# A nanobody against a Bacteroidota response regulator

A phenylalanine on one helix is the most distinctive residue of this site, a broad aromatic ring with isoleucines and lysines nearby. The target is a two-component system response regulator from Bacteroidota, possibly just one domain of it. All structures and binding outcomes here are computer predictions, not measurements.

Target sequence: MKKKLMAIDDEKSIRFILESTFKSDYDIISWDNGLDALNDLQSGNLPDLIICDIEMPQMDGFEFITQVRASGFFDDIPLIMLSGKEDSKDKVRCFETGADDYLLKPFNPKELKARISRRLKSRDMFLERFGN

Starting nanobody: DVQLVESGGGLVHPGGSLRLSCAASGRTFGILVMGWFRQAPGKDREFVAAINVNDGSTYYADSVQGRFTISRDNDKNSVYLQMNSLKPEDTAVYYCAAFDPDLDPSGKSFAQYWGRGTQVTVSS

Modelled complex:
């Protein structure tokens, strides 16, 4: 079965671009806010990787990462952050908060696809060696 | 290179309909998404509608949902925007745009290719 992606971005056009780019290789679902995405995770709908925008209303990407990493249930899901502006403090904060990767918008979809594939391959190799 | 040519704009009364066409030519085989943006005088360009040209899935701005329909003709490398129940607020220059996921994005919309636009005016 296809690996599952969760994408979170409050911009409708970006969600459509992500879904269109990745639906041939992945089962992708998107949310327009962090709270609904978090509720989906808490209900047991776990993706294999999360793509999350930093700048979102109500629950921003930093708070979202914090909640994901504080969970004993879904704290290890690979997470790539998307940023609308280049800011080294936000980049450092993303990694310190628990993001696995960071990418500027607008991003090259081919680059994002490669980053997703690498993170999923690394997780699969770890699980084959230590979890199976 | 890809060229996008819009047509079908014009003047229409409120409540009327128009159908916009966008023909893509050149190296079109890599295009995954085509769509429409619009820009009213003094305002930022805004997303209207998009279609995935491979599977036909569509996406609409809230302001046009239920009134506008985007469709495709892959044999002609064309997309169409059927605009019904037009309002004065729909008055704008409408731009066709195209996205190829193998190319670096151009600007915040990701689309690398843009048409010159076609004017739509909704006025009594």
């Amino acid at each position: 079965m296809k690996k599952k992606l969760m994408a979170i971005d409050d911009e409708k056009s970006i969600r459509f671009i992500l879904e269109s780019t990745f639906k041939s290789d992945y089962d992708i679902i998107s949310w327009d806010n962090g709270l609904d995405a978090l509720n989906d995770l808490q209900s047991g709908n776990l993706p294999d990787l999360i793509i999350c925008d930093i700048e979102m209303p109500q629950m921003d990407g930093f708070e979202f990462i914090t909640q994901v990493r504080a969970s004993g249930f879904f704290d290890d899901i690979p997470l790539i952050m998307l940023s609308g502006k280049e800011d080294s403090k936000d980049k450092v904060r993303c990694f310190e908060t628990g993001a696995d990767d960071y990418l500027l918008k607008p991003f090259n979809p081919k680059e994002l696809k490669a980053r997703i594939s690498r993170r999923l391959k690394s997780r699969d190799m770890f699980l084959e060696r230590f979890g199976n | 290179d890809v060229q996008l040519v819009e047509s079908g704009g014009g003047l229409v009364h409120p409540g009327g309909s128009l159908r916009l066409s966008c023909a893509a030519s050149g190296r079109t085989f890599g295009i995954l998404v085509m769509g429409w943006f619009r820009q009213a005088p003094g305002k930022d360009r805004e997303f209207v509608a998009a279609i995935n040209v491979n599977d036909g899935s569509t996406y609409y701005a809230d302001s046009v949902q239920g009134r506008f329909t985007i469709s495709r003709d892959n044999d002609k490398n064309s997309v169409y925007l059927q605009m019904n129940s037009l309002k004065p607020e729909d008055t704008a220059v409408y731009y066709c745009a195209a996205f190829d996921p193998d190319l670096d994005p151009s600007g915040k919309s990701f689309a690398q290719y843009w048409g010159r636009g076609t004017q739509v005016t909704v006025s009594s």

Numbering runs sequentially along each chain, without an antibody numbering scheme. At the start, the binder's CDR1 and CDR2 loops lie against the target helix carrying Phe16, Ser20 and Lys23, while CDR3 reaches the target's Ile14, Ile17 and the stretch from Pro106 to Pro109. Each candidate adds binder mutations to the best design so far, and is discarded unless it improves on it.

## The CDR3 loop and the Lys23 edge

The first candidate combines Asn54 to Asp, Leu103 to Phe, Pro105 to Leu and Lys108 to Arg. Its predicted grip loosens sharply, with no reliable bound arrangement. The binder's Pro105 originally rests on the target's Pro106, Phe107 and Asn108, while the other mutated positions contribute little contact. Losing the proline may unsettle CDR3, but no mutation is tested alone.

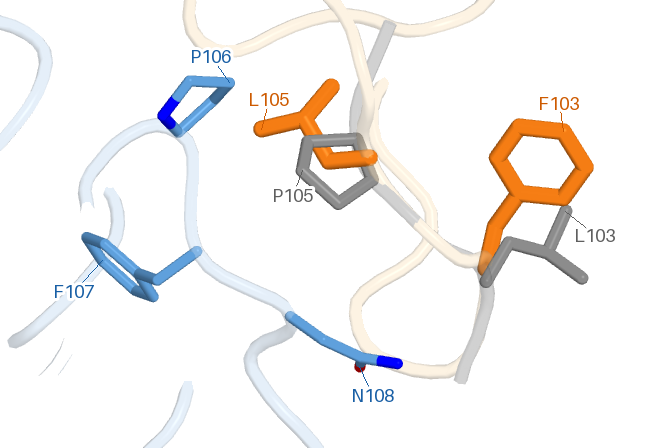
Pro105 to Leu and Leu103 to Phe near the target's Pro106, Phe107 and Asn108, with old side chains gray, new ones orange and target residues blue. Only one of the repeated predictions is pictured each time, with dashes for its possible hydrogen bonds; the text counts only contacts that most of the models share.

With Ser57 to Asp and Gly107 to Ser, predicted binding outperforms the starting design, and both mutations are carried forward. In CDR2, a hydrogen bond to the target's Lys23 becomes a salt bridge, joining the one from the binder's Asp55. Position 107 still only grazes the target's Pro106, while the binder's Val33 and Phe110 gain contact with the target's Ile17. The added charge pairing is a plausible, though unisolated, explanation.

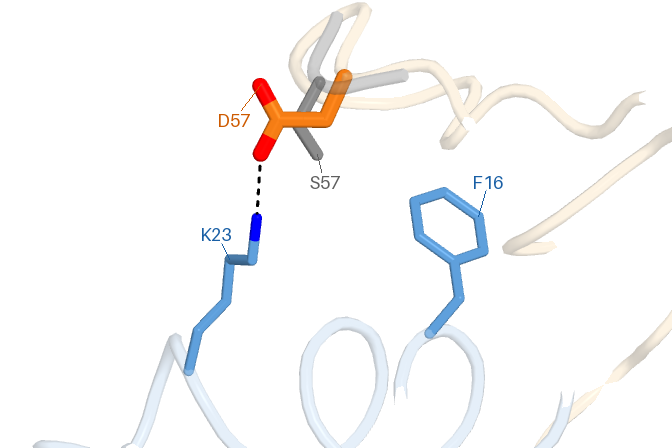
Ser57 to Asp beside the target's Phe16 and Lys23.

With Asp55 to Asn and Thr58 to Arg, the binder is expected to bind less avidly. Asparagine keeps aspartate's shape without its charge, and the salt bridge to the target's Lys23 fades to a glancing contact. Arg58, like the threonine, hardly reaches the target's Phe16. This lysine seems to prefer acidic partners.

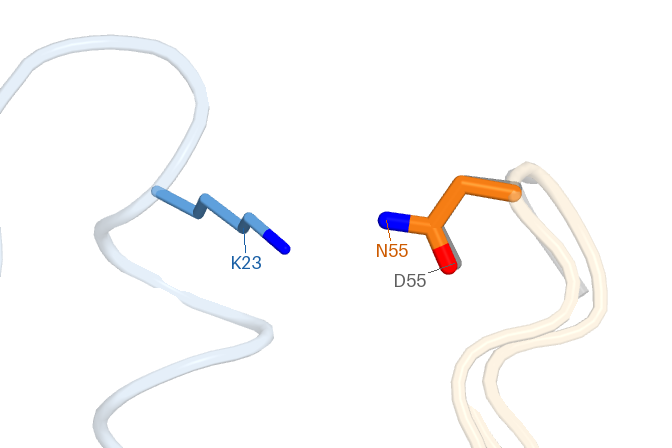
Asp55 to Asn beside the target's Lys23.

Asp57 to Ser with Lys108 to Gly is a candidate to drop: predicted binding is far worse, with no dependable placement. Serine cannot keep the salt bridge to the target's Lys23, yet the starting design docks with serine here. Gly108 is therefore also suspect, perhaps making CDR3 too flexible.

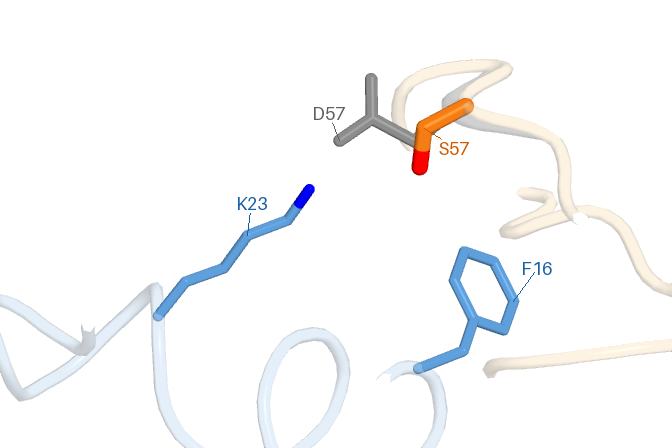
Asp57 to Ser near the target's Phe16 and Lys23.

## The contacts around Ser20 and Pro109

The next candidate introduces Leu32 to Thr in CDR1 and Pro101 to Leu in CDR3. It is predicted to be much the weaker binder and finds no settled position. Leu32 normally leans on the target's Ser20, and Pro101 on its Pro109. Threonine offers less nonpolar surface, while leucine adds bulk and frees the backbone, so either could be responsible.

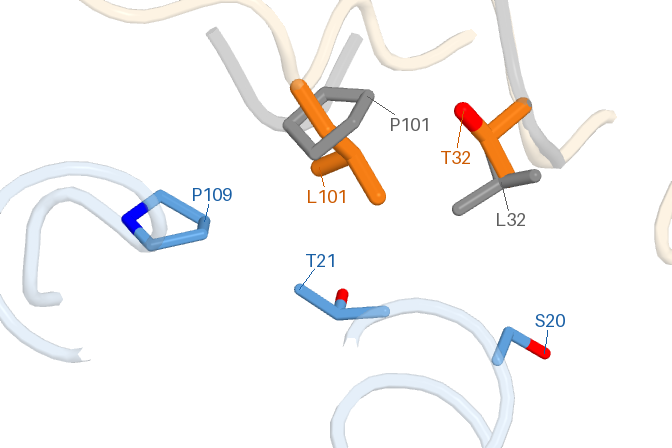
Pro101 to Leu and Leu32 to Thr, overlaid on the earlier pose, near the target's Ser20, Thr21 and Pro109.

Relative to the best design so far, Ser107 to Val with Lys108 to Leu seems to disfavor the modelled complex. The old residues brush the target's Pro106, with Lys108 also near its Ile14, but neither replacement holds a contact. A new hydrogen bond from the binder's Tyr59 to the target's Arg15 does not rescue the candidate. Hydrophobic side chains presumably gain little without a surface to bury against.

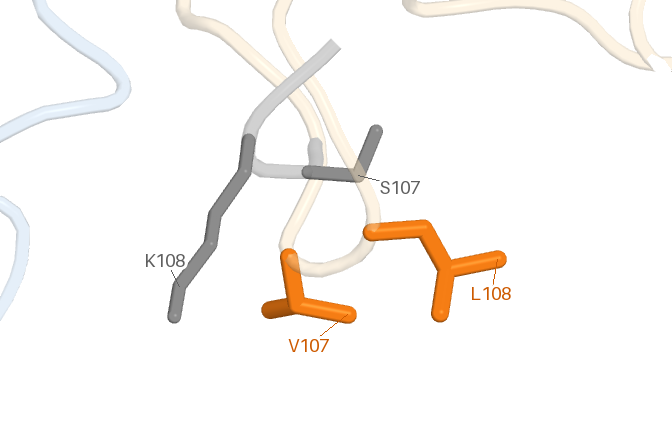
Lys108 to Leu and Ser107 to Val, with the old binder overlaid on the new pose and no target residue close enough to draw.

With Pro101 to Leu and Asp104 to Asn, the computed grip loosens greatly, and the docking becomes uncertain. Pro101's contact with the target's Pro109 and Asp104's hydrogen bond to its Asn108 are both at stake. Since asparagine can still hydrogen-bond and Leu101 now appears in two poor candidates, the leucine is the likelier culprit.

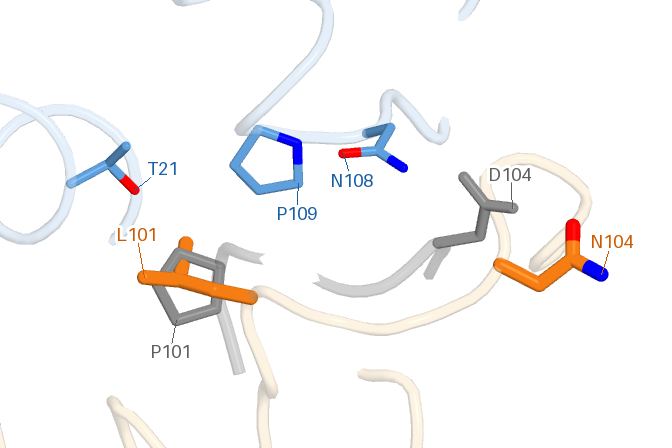
Pro101 to Leu and Asp104 to Asn near the target's Thr21, Asn108 and Pro109.

## The Phe16 helix and its neighboring loop

With Leu32 to Phe and Tyr59 to His, predicted binding falls far short of the best design so far, and no convincing complex emerges. The binder's Tyr59 covers the target's Lys12 and Phe16, a surface that the more polar histidine may suit poorly. A rigid ring at position 32 could also crowd the target's Ser20.

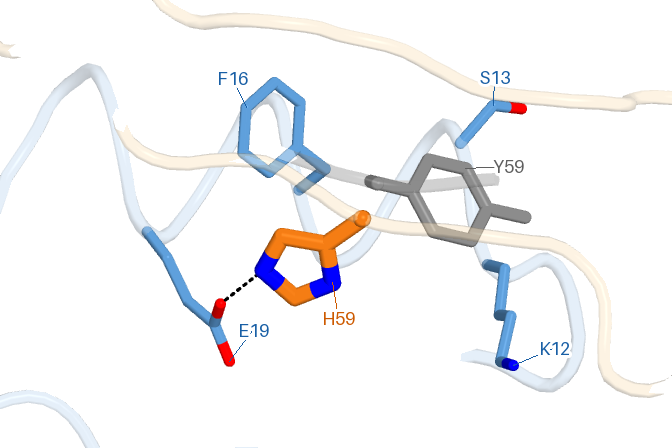
Tyr59 to His near the target's Lys12, Ser13, Phe16 and Glu19.

With Ser106 to Ile and Lys108 to Glu, the binder is predicted to bind more avidly, and both mutations stay. Ser106 has no lasting contact, whereas isoleucine nestles against the target's Ile14, Ile17, Phe107 and Pro109, and its backbone hydrogen-bonds to that of Phe107. Glu108 replaces a positive charge with a negative one and forms a salt bridge to the target's Lys105. These gains apparently outweigh the loss of the binder's Asp104 hydrogen bond and some of its Phe110 packing.

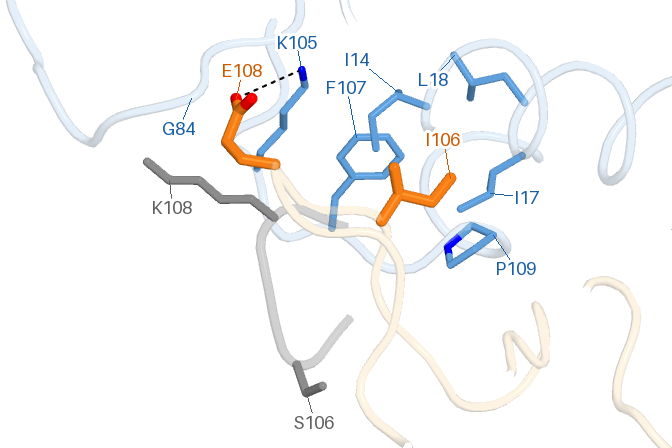
Ser106 to Ile and Lys108 to Glu, with the old binder overlaid on the new pose, near the target's Ile14, Ile17, Lys105, Phe107 and Pro109.

Val33 to Leu with Phe99 to Leu is one to set aside: computed binding is far worse, with no trustworthy pose. The binder's Val33 sits on the target's Phe16, and its Phe99 on the target's Ile17. Both replacements remain hydrophobic, which suggests that shape matters as well.

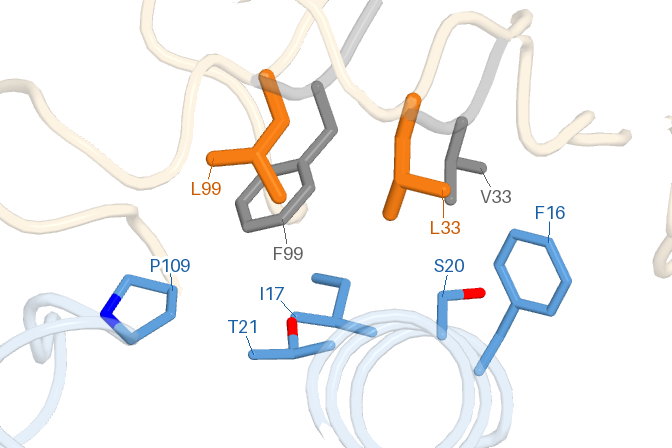
Val33 to Leu and Phe99 to Leu near the target's Phe16, Ile17, Ser20 and Pro109.

Another candidate pairs Val33 to Leu with Leu103 to Pro. It is predicted to be a far weaker binder, again without a clear placement. Leu103 has no stable contact to lose, although proline could reshape CDR3. The recurring Leu33 may simply be too long for the space beside the target's Phe16.

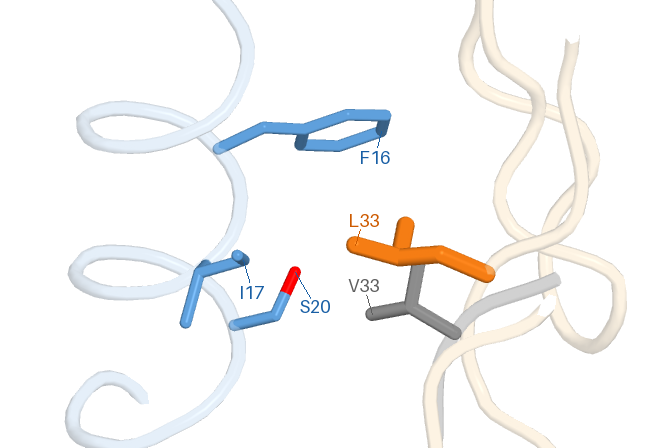
Val33 to Leu beside the target's Phe16, Ile17 and Ser20.

## CDR3 across Ile17 and Pro109

Together, Asn54 to Glu, Leu103 to Pro, Pro105 to Gln and Ala111 to Phe appear to favor the modelled complex, and all are carried forward. Two previously idle positions gain nonpolar contacts: Pro103 meets the target's Pro109, and Phe111 its Ile17. Gln105 gives up the proline's packing, and position 54 stays out of contact. The binder's Phe110 spreads onto the target's Ile14, Lys105 and Pro106, while its Ile106 leaves the target's Ile17.

Credit cannot be divided, but Pro105 is evidently dispensable here. The tolerance of Pro103 also strengthens the case against Leu33.

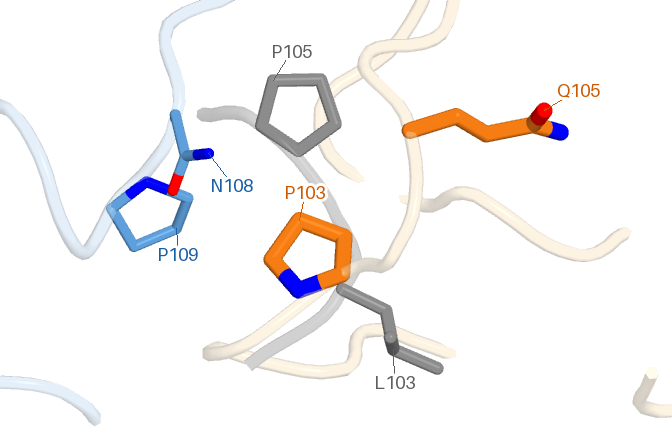
Pro105 to Gln and Leu103 to Pro, with the old binder overlaid on the new pose, near the target's Asn108 and Pro109.

With Asn52 to Asp, Thr58 to Asn, Phe99 to Trp and Asp102 to Thr, the predicted grip slackens drastically, leaving no credible arrangement. In the best design so far, Asn52 hydrogen-bonds to the target's Ser20, Phe99 lies on its Ile17 and Pro109, and Asp102 forms a salt bridge with its Lys110. Threonine cannot supply that charge, and tryptophan may be too large, but the causes are entangled.

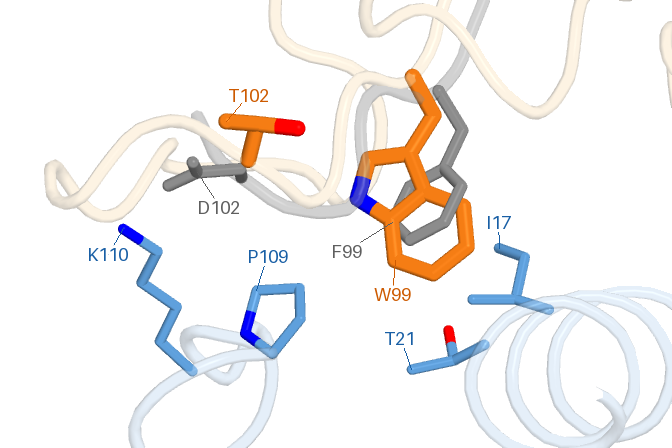
Phe99 to Trp and Asp102 to Thr near the target's Ile17, Thr21, Pro109 and Lys110.

## Along the helix from Lys23 to Lys12

With Asp55 to Trp and Ile106 to Phe, modelled binding badly underperforms the best design so far, and the pose is unresolved. Tryptophan removes an acid from the target's Lys23, echoing the earlier Asn55 candidate. Ile106 now rests on the target's Asn108, where a ring may also fit poorly.

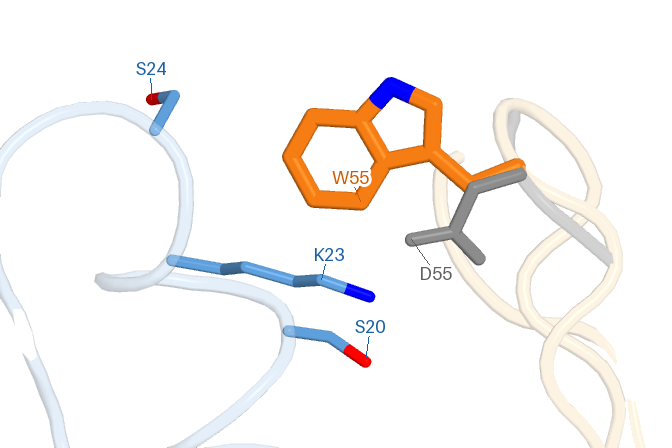
Asp55 to Trp near the target's Ser20, Lys23 and Ser24.

With Leu32 to Arg and Asn52 to Lys, the binder is expected to bind much less avidly, and it has no reliable docking position. Both original residues contact the target's Ser20. Long, positive replacements could crowd that small residue and repel the target's nearby Lys23.

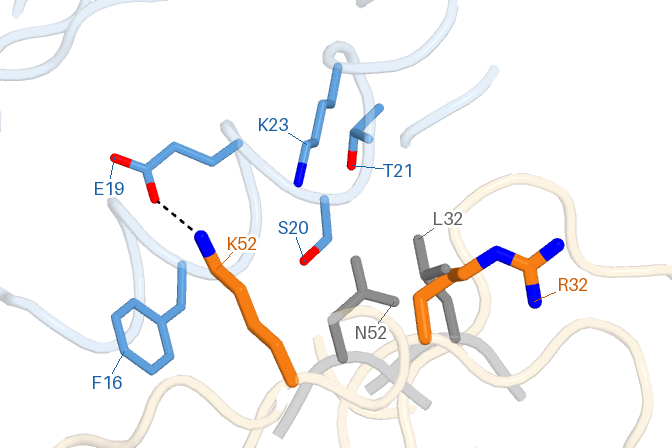
Asn52 to Lys and Leu32 to Arg near the target's Phe16, Glu19, Ser20 and Lys23.

Tyr59 to Ile with Pro101 to Val is a keeper, with better predicted binding. Isoleucine retains the packing on the target's Lys12 and Phe16, while giving up tyrosine's contact with its Arg15 and hydrogen bond to its Glu19. The binder's Asn52 also gains contact with the target's Phe16. Val101, like the proline, only skims the target around Pro109, so the contacts do not fully explain the gain. Valine's compactness may explain why it is tolerated where leucine seemed not to be.

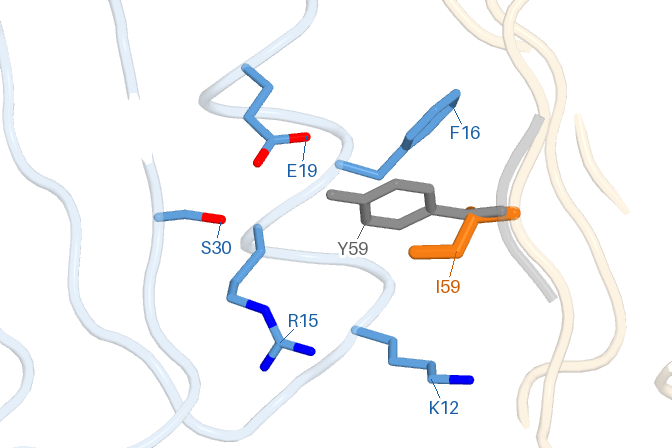
Tyr59 to Ile near the target's Lys12, Arg15, Phe16 and Glu19.

A further candidate combines Leu32 to Phe, Val33 to Thr, Asn52 to Leu and Phe110 to Asp. It is computed to be much the weaker binder, with no well-defined complex. The first three mutations disturb contacts with the target's Phe16 and Ser20. The binder's Phe110 spans the target's Ile14, Ile17, Lys105, Pro106 and Phe107, and putting a charge against this largely nonpolar patch is probably costly.

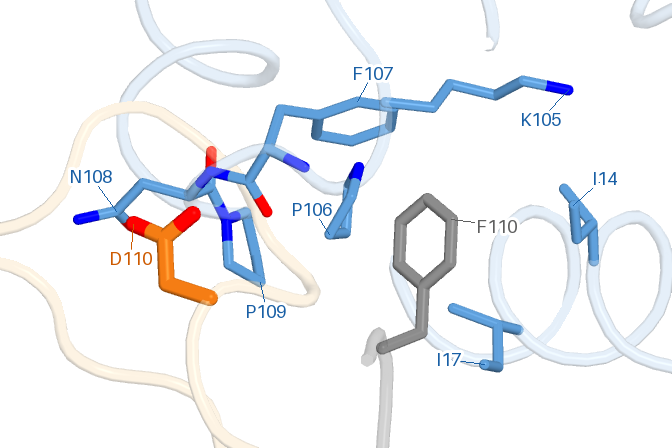
Phe110 to Asp, overlaid on the earlier pose, near the target's Ile14, Ile17, Lys105, Pro106 and Phe107.

## The whole interface

The best design overall is the candidate that adds Ile59 and Val101. It is predicted to bind far better than the start, with a confidently modelled interface. It also carries Glu54, Asp57, Pro103, Gln105, Ile106, Ser107, Glu108 and Phe111.

Final nanobody: DVQLVESGGGLVHPGGSLRLSCAASGRTFGILVMGWFRQAPGKDREFVAAINVEDGDTIYADSVQGRFTISRDNDKNSVYLQMNSLKPEDTAVYYCAAFDVDPDQISESFFQYWGRGTQVTVSS

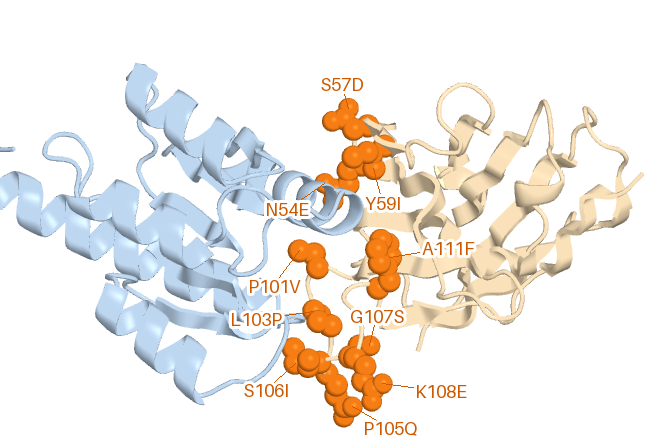
The final complex, with the target pale blue, the binder pale orange and side chains that differ from the start as orange spheres.

The predictions favor a closely fitted nonpolar center. The target's Phe16 takes the binder's compact Val33, Ala50 and Ile59, while its Ile17 and neighboring loop take phenylalanines at binder positions 99, 110 and 111. The binder's Pro103 covers the target's Pro109, its Ile106 meets Asn108, and its Leu32 and Asn52 provide packing and a hydrogen bond at Ser20.

Around that center, the predictions favor acids facing the target's lysines: Asp55 and Asp57 for Lys23, Asp62 for Lys12, and Asp102 for Lys110. The binder's Glu108 also arrives in an improved candidate, though its salt bridge is not a steady feature of the final model.

The changes to avoid, all inferred from combined mutations, are removing those acids, placing positive charges near the target's Ser20, putting leucine at binder position 33 or 101, and replacing the binder's Leu32, Asn52, Phe99 or Phe110.